Scientist: How does a small helical protein grip a surface of exposed leucines, methionine and tyrosines, with charged residues at its edges? That is the problem this site on deoxycytidylate deaminase poses.

The target is MNRPDIDTYYSLMSLLAATRGTCPRRQVGCVLVDRNNRVLSIGYNGTPPGMPHCTDEPCAGAECPSGEGLDKCEATHAEQSALIACRDIHSIHTAYVTTSPCIHCIKLLLQTACKRIVFNQDYPHADVSRKLWEKAGRSWHHFEMDI

The starting minibinder is GFDEAAERFMELFKEALAHAKNKKQRRQAFKRIARIFRKMAKDADDETREEMEEALEKAEKKDAESDDDDDFEDLFEAFKAMIEAAFRNIFEDG

Modelled complex:
Amino acid sequence: MNRPDIDTYYSLMSLLAATRGTCPRRQVGCVLVDRNNRVLSIGYNGTPPGMPHCTDEPCAGAECPSGEGLDKCEATHAEQSALIACRDIHSIHTAYVTTSPCIHCIKLLLQTACKRIVFNQDYPHADVSRKLWEKAGRSWHHFEMDI
Amino acid sequence: GFDEAAERFMELFKEALAHAKNKKQRRQAFKRIARIFRKMAKDADDETREEMEEALEKAEKKDAESDDDDDFEDLFEAFKAMIEAAFRNIFEDG
């Protein structure tokens, strides 16, 4: 039974980051750590700087069903925000994300050294993401937290 | 290193509480965060767990006694030291 304390701490950190998300459909947080479990960056989903938040002026994607309208969403995903803020994407080892990443975020993470994704809630259409991630030999871990 | 991680955690903690817009939302956010911290403390060593639980009990009493701009500085400082110790053990112990 593997329940390392560090996965609990960083999943909690990503959950706290998610409280800053500005998308009315979901709030997502992401924490990127290196192989020594040092934090490289933190991100949450939101519209680009200088644009209205989706909670204030909903974008076209905010009205679409879950998993649809991704091209219409103006918000940057938590994983994307964390990657852009990351000082060294080639040092990333683990990505902690509150919700399983979409295929677009997976393609970005595959360009980094990230070996392991830990997520708390599964996204309904994440099996394409999982298959691509695991095809690259990288770890896909659903970490359920009793909250 | 570990100081940076602990500092980032405490910033998010403060922001989560400050994001609440009224007393009801603040108490709901506090209860959720307290539950999460008890789970973290459960995995800590006995001394750290006891200190975190004491700090949390103080914060719960202060939260119940105050209606206004609550100062969580006592809770923040108690948790900061314990979070730094927990992250230090993770980062320094090879």

Colleague: It begins with its first, second and fourth helices against a target helix running from Ile6 to Arg20. Every structure here is predicted, and each effect comes from comparing modelled interfaces, with nothing measured. Each design makes substitutions in the incumbent, the best binder so far.

Scientist: What happens with glutamate 15 to tryptophan and methionine 40 to valine?

Colleague: That ranks far lower. Binder Glu15 had a salt bridge to target Arg20, and binder Met40 lay against target Tyr9 and Leu12. Losing charge or reach could matter, but no reliable pose emerges to show which.

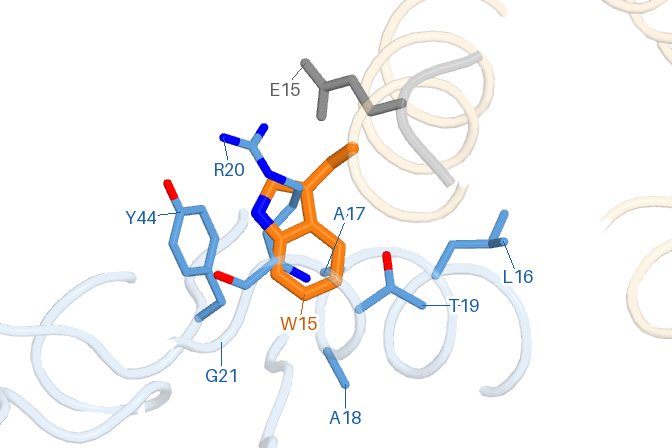
Glutamate 15 to tryptophan, overlaid on the earlier pose near target Arg20, with the old side chain gray, the new orange and target residues blue. Only one of the repeated predictions is pictured each time, with dashes for its possible hydrogen bonds; the description keeps to bonds found in a majority of the models.

Scientist: And alanine 44 to valine with phenylalanine 91 to glutamate?

Colleague: It ranks worse, and its placement is uncertain. The binder's loop residue Ala44 had no lasting contact, whereas its Phe91 rested on target Asn37. Swapping that ring for a charge may be the cost.

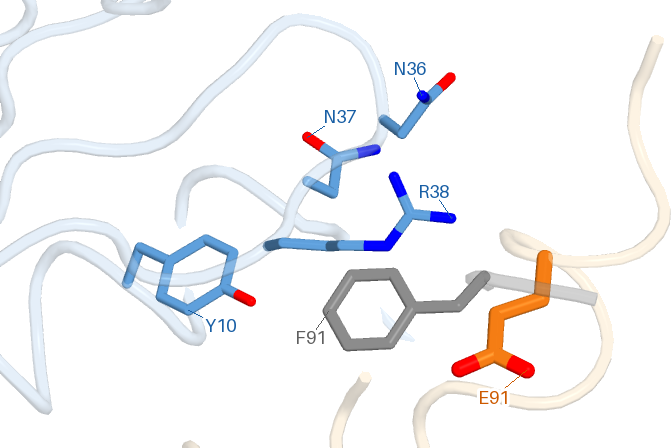
Phenylalanine 91 to glutamate, with target Tyr10 and Asn37.

Scientist: How about alanine 5 to glutamine and isoleucine 33 to phenylalanine?

Colleague: The modelled interaction gets weaker. Binder Ala5 grazed target Tyr10, Met13 and Val39, and binder Ile33 met target Leu16. Both replacements add bulk, though without a dependable pose, crowding is only a guess.

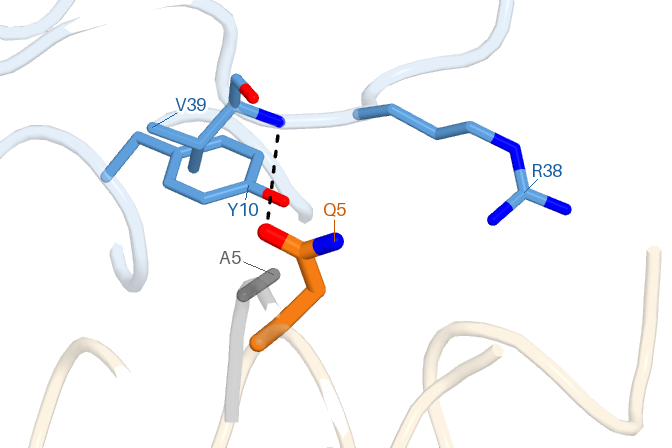
Alanine 5 to glutamine, with target Tyr10, Arg38 and Val39.

Scientist: Glutamate 15 to leucine, with isoleucine 90 to glutamine?

Colleague: The pair is predicted to be severely damaging, and the binder has no convincing placement. Leucine cannot form a salt bridge with target Arg20, while glutamine puts a polar group where isoleucine covered target Ile6 and Tyr9. Either could be responsible.

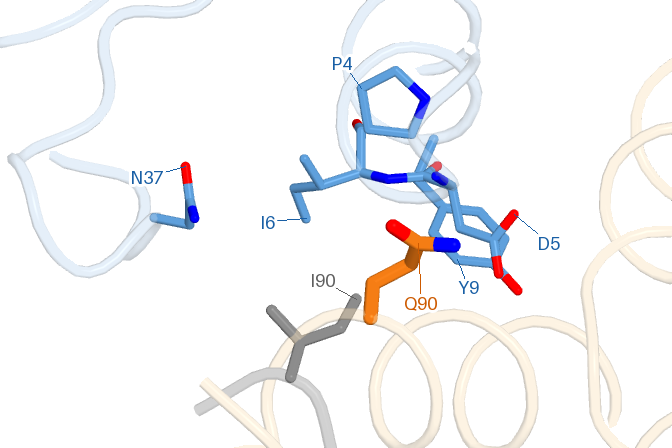
Isoleucine 90 to glutamine, overlaid on the earlier pose near target Ile6 and Tyr9.

Scientist: What of phenylalanine 9 to leucine and alanine 44 to glutamine?

Colleague: This ranks lower, with the pose unresolved. Binder Phe9 spanned target Leu12, Met13 and Leu16, a patch that leucine may fill less well. The loop substitution could also contribute.

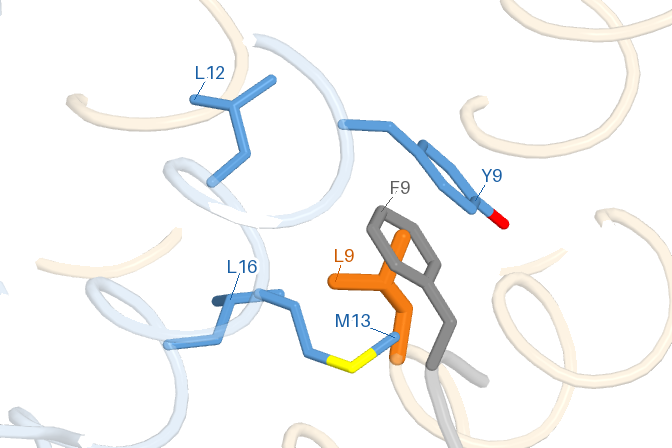
Phenylalanine 9 to leucine, with target Leu12, Met13 and Leu16.

Scientist: And glutamate 4 to glutamine with aspartate 43 to alanine?

Colleague: The modelled interaction gets stronger, making this the incumbent. Binder Glu4 had no stable partner, but glutamine, whose amide can donate hydrogen bonds, makes one to the backbone of target Val39. Binder Asp43 only brushed target Arg3, Asp5 and Thr8, whereas alanine settles against target Tyr9, perhaps helped by shedding a charge near another acid. Binder Met40 also gains a backbone hydrogen bond to that tyrosine, and binder Arg32 reaches target Thr19. The two substitutions share the credit.

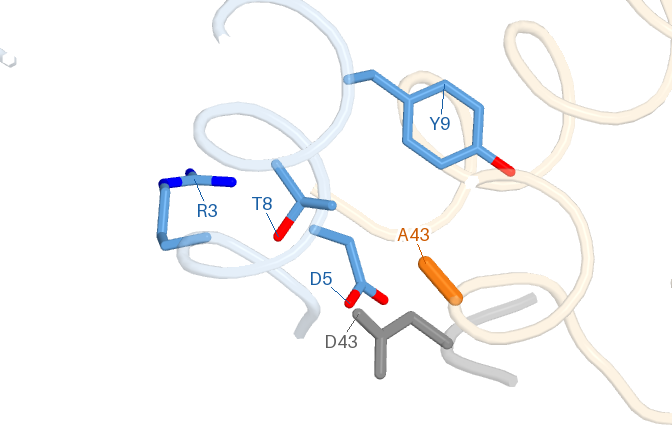
Aspartate 43 to alanine, with target Arg3, Asp5, Thr8 and Tyr9.

Scientist: What about alanine 5 to glutamine with arginine 35 to lysine?

Colleague: It ranks below the incumbent. Binder residue 5 trades target Tyr10 for Val39, and the lysine finds target Ile147, which arginine did not hold. However, the hydrogen bonds from binder Gln4 and Met40 both disappear, which may outweigh the new packing.

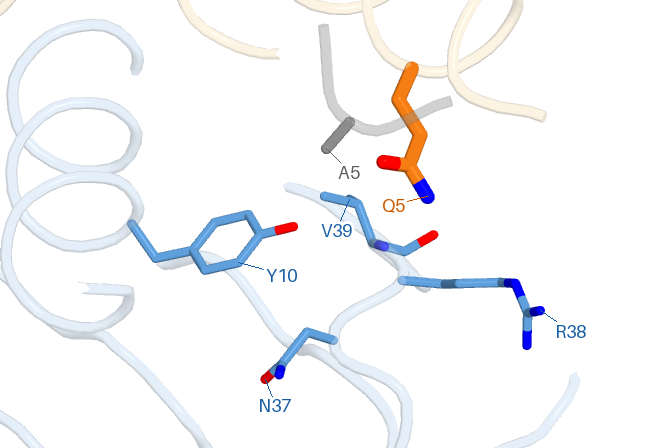
Alanine 5 to glutamine, with target Tyr10 and Val39.

Scientist: Suppose alanine 5 to glutamine comes with histidine 19 to glutamine?

Colleague: That is expected to be a weaker binder. Binder Gln19 hydrogen-bonds to target Arg20, which histidine simply leaned on. But binder Gln5 leaves target Tyr10 for Arg38 and Val39, binder Gln4 again loses Val39, and binder Arg8 loses target Ile42. The adjacent glutamines may compete for space.

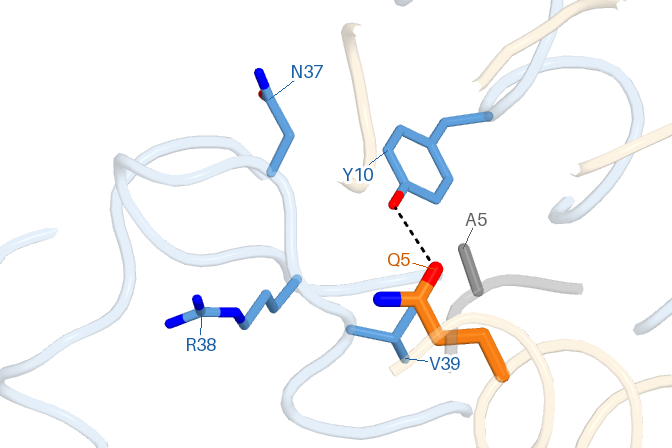
Alanine 5 to glutamine, with target Tyr10, Arg38 and Val39.

Scientist: Phenylalanine 9 to tryptophan, together with arginine 35 to lysine?

Colleague: The design ranks worse. Tryptophan keeps target Met13 and Leu16, adds Leu12 and hydrogen-bonds to Tyr9, while the lysine finds no partner. Yet binder Met40 and Ile90 lose their links to target Tyr9, and binder Ala5 loses target Tyr10. The larger ring seems to gain contacts at its neighbours' expense.

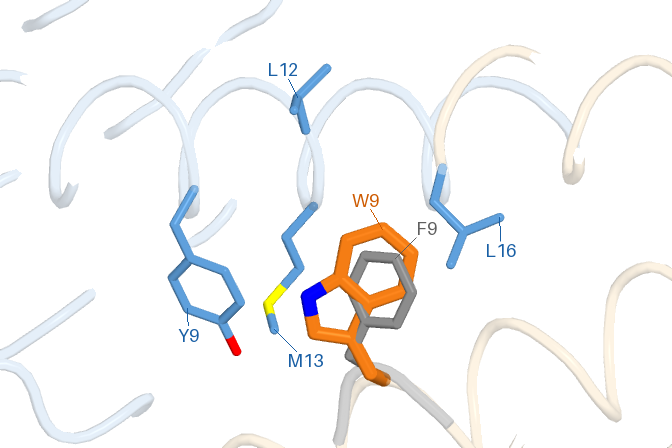
Phenylalanine 9 to tryptophan, with target Tyr9, Leu12, Met13 and Leu16.

Scientist: And alanine 5 to tryptophan with alanine 43 to tryptophan?

Colleague: The predicted effect is damaging, and the binder shifts. Its Trp5 meets target Val39 instead of Tyr10, and its Trp43 leaves target Tyr9 for Pro4, Thr8 and Leu12. Binder Phe9 and Leu12 pick up contacts, but binder Gln4 and Arg8 lose target Val39. The rings probably need more room than the old pose allows.

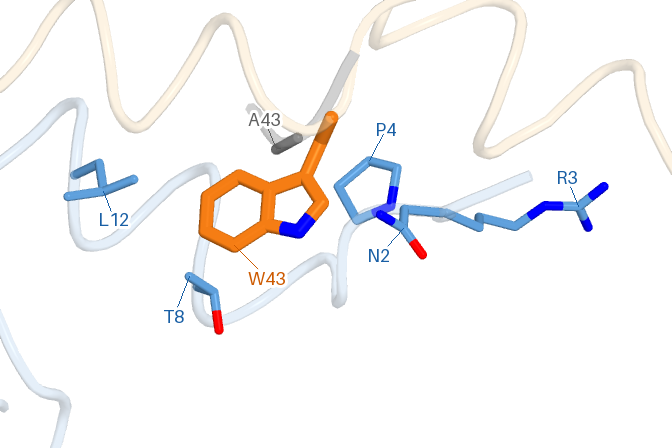
Alanine 43 to tryptophan, with the old binder overlaid on the new pose near target Pro4, Thr8 and Leu12.

Scientist: How do phenylalanine 9 to leucine and isoleucine 36 to leucine fare?

Colleague: They rank far worse, leaving no trustworthy pose. Binder Phe9 covered target Met13 and Leu16, and binder Ile36 covered target Leu12, Leu15 and Leu16. Both replacements are still hydrophobic, which suggests that shape matters on this patch.

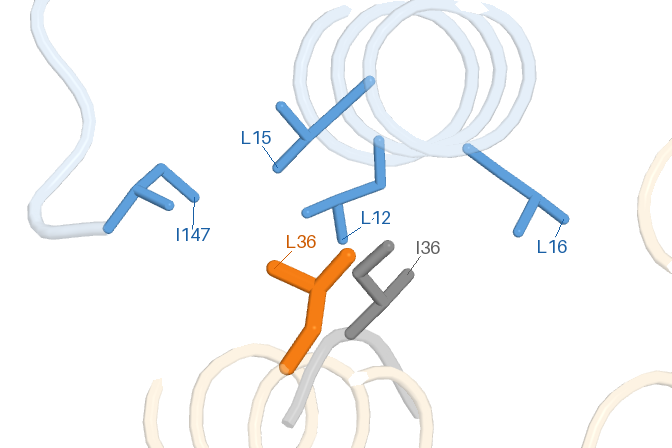
Isoleucine 36 to leucine, overlaid on the earlier pose near target Leu12, Leu15 and Leu16.

Scientist: What about phenylalanine 91 to threonine and glycine 94 to aspartate?

Colleague: The modelled interaction weakens. Threonine gives up the ring's contacts with target Ile6 and Asn37, plausibly because it is too short, although binder Phe2 now reaches that asparagine. Binder residue 94 has no lasting contact in either form.

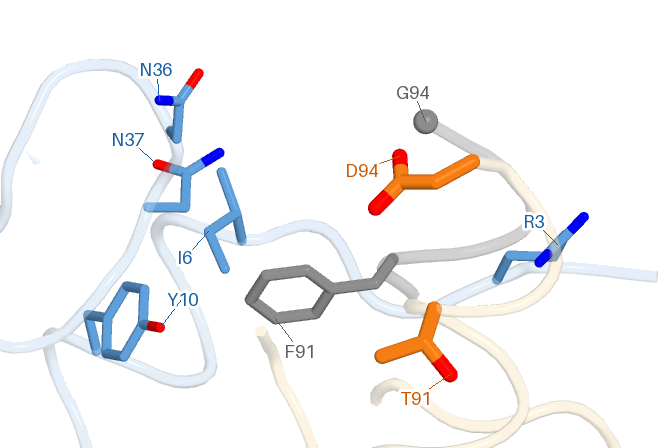
Phenylalanine 91 to threonine and glycine 94 to aspartate, with target Ile6 and Asn37.

Scientist: Arginine 8 to isoleucine, with glutamate 92 to glycine?

Colleague: This ranks higher and becomes the incumbent. Isoleucine retains the arginine's contacts with target Val39 and Ile42 and adds Met13, though binder Leu12 lets go of that Ile42. A nonpolar side chain probably suits those three residues better than a charged one. Binder residue 92 stays clear of the target, but an indirect effect remains possible.

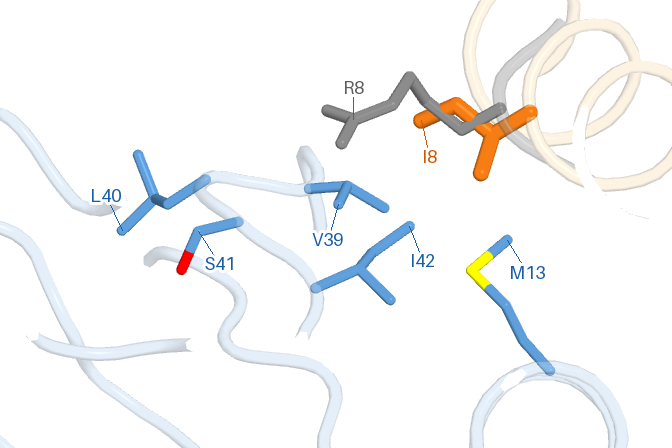
Arginine 8 to isoleucine, with target Met13, Val39 and Ile42.

Scientist: And alanine 5 to serine with lysine 39 to alanine?

Colleague: The pair is predicted to be advantageous, and both carry forward. Serine turns a glancing contact with target Tyr10 into a hydrogen bond, apparently fitting where glutamine and tryptophan did not. Binder Ala39 keeps the lysine's packing on target Leu12 and Ile147 but gives up its hydrogen bond to the backbone of target Asp146. Their separate contributions are unknown.

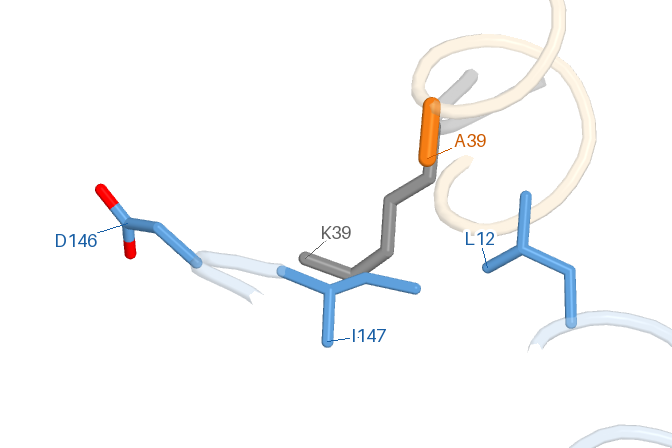
Lysine 39 to alanine, with target Leu12, Asp146 and Ile147.

Scientist: What follows from asparagine 89 to alanine and isoleucine 90 to phenylalanine?

Colleague: That ranks lower. Binder Ala89 gains target Pro4, and the new ring spreads over target Pro4, Asp5, Thr8 and Tyr9 but abandons Ile6. Binder Ser5 switches its hydrogen bond from target Tyr10 to Tyr9, while binder Met40 loses its own and binder Phe13 loses target Leu16. A new salt bridge from binder Lys21 to target Asp56 apparently cannot compensate.

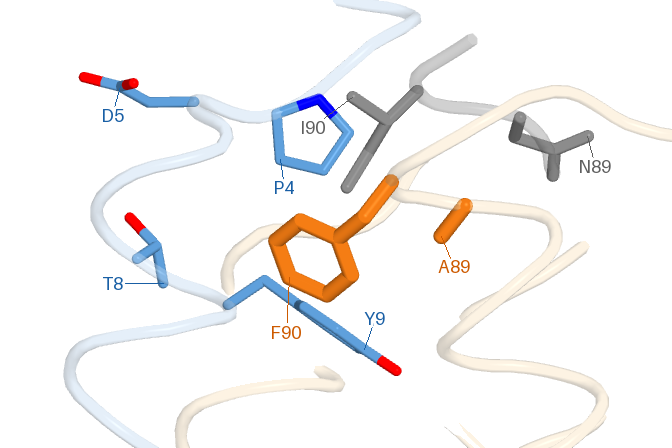
Isoleucine 90 to phenylalanine and asparagine 89 to alanine, with the old binder overlaid on the new pose near target Pro4 and Tyr9.

Scientist: And phenylalanine 87 to isoleucine with phenylalanine 91 to tyrosine?

Colleague: It is expected to be a much weaker binder. Binder residue 87 keeps target Tyr9 but loses Tyr10. Binder Tyr91 hydrogen-bonds to that Tyr10 and keeps target Asn37, but loses Ile6. Binder Ser5 moves over to target Tyr9, which loses its links to binder Met40 and Ala43. Disturbing the arrangement around both tyrosines is the likely cost.

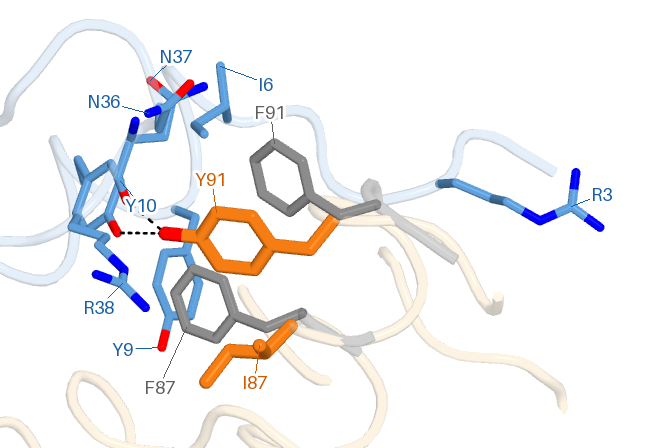
Phenylalanine 91 to tyrosine and phenylalanine 87 to isoleucine, with target Ile6, Tyr9, Tyr10 and Asn37.

Scientist: Which design comes out best overall?

Colleague: The one carrying Gln4, Ser5, Ile8, Ala39, Ala43 and Gly92. It ranks far higher than the start and has a confidently predicted interface.

Its sequence is GFDQSAEIFMELFKEALAHAKNKKQRRQAFKRIARIFRAMAKAADDETREEMEEALEKAEKKDAESDDDDDFEDLFEAFKAMIEAAFRNIFGDG

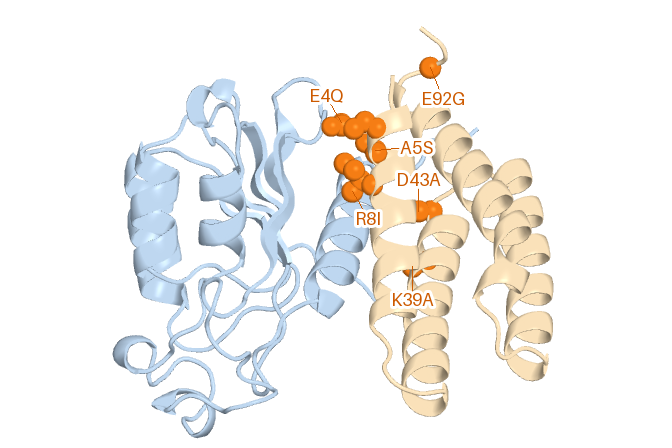
The final complex, with the target pale blue, the binder pale orange and side chains that differ from the start as orange spheres.

Scientist: So what does this target want from a binder?

Colleague: The predictions favor a closely fitted hydrophobic core. Binder Phe9, Leu12, Ile36 and Met40 cover the target's Leu12 to Leu16 stretch, and binder Ile8 meets target Met13, Val39 and Ile42. The binder's Phe87, Ile90 and Phe91 supply nonpolar bulk around target Ile6, Tyr9, Tyr10 and Asn37, while small side chains suit its positions 39 and 43. At the edges, the favored polar links join binder Gln4 to the target's Val39 backbone, binder Ser5 to target Tyr10, and binder Glu15 to target Arg20.

The predictions argue against bulk at binder positions 5 and 43, replacing its Glu15, reshaping its core, and new contacts that displace those around the target's two tyrosines. Since the substitutions come in pairs, each single-position preference remains an inference.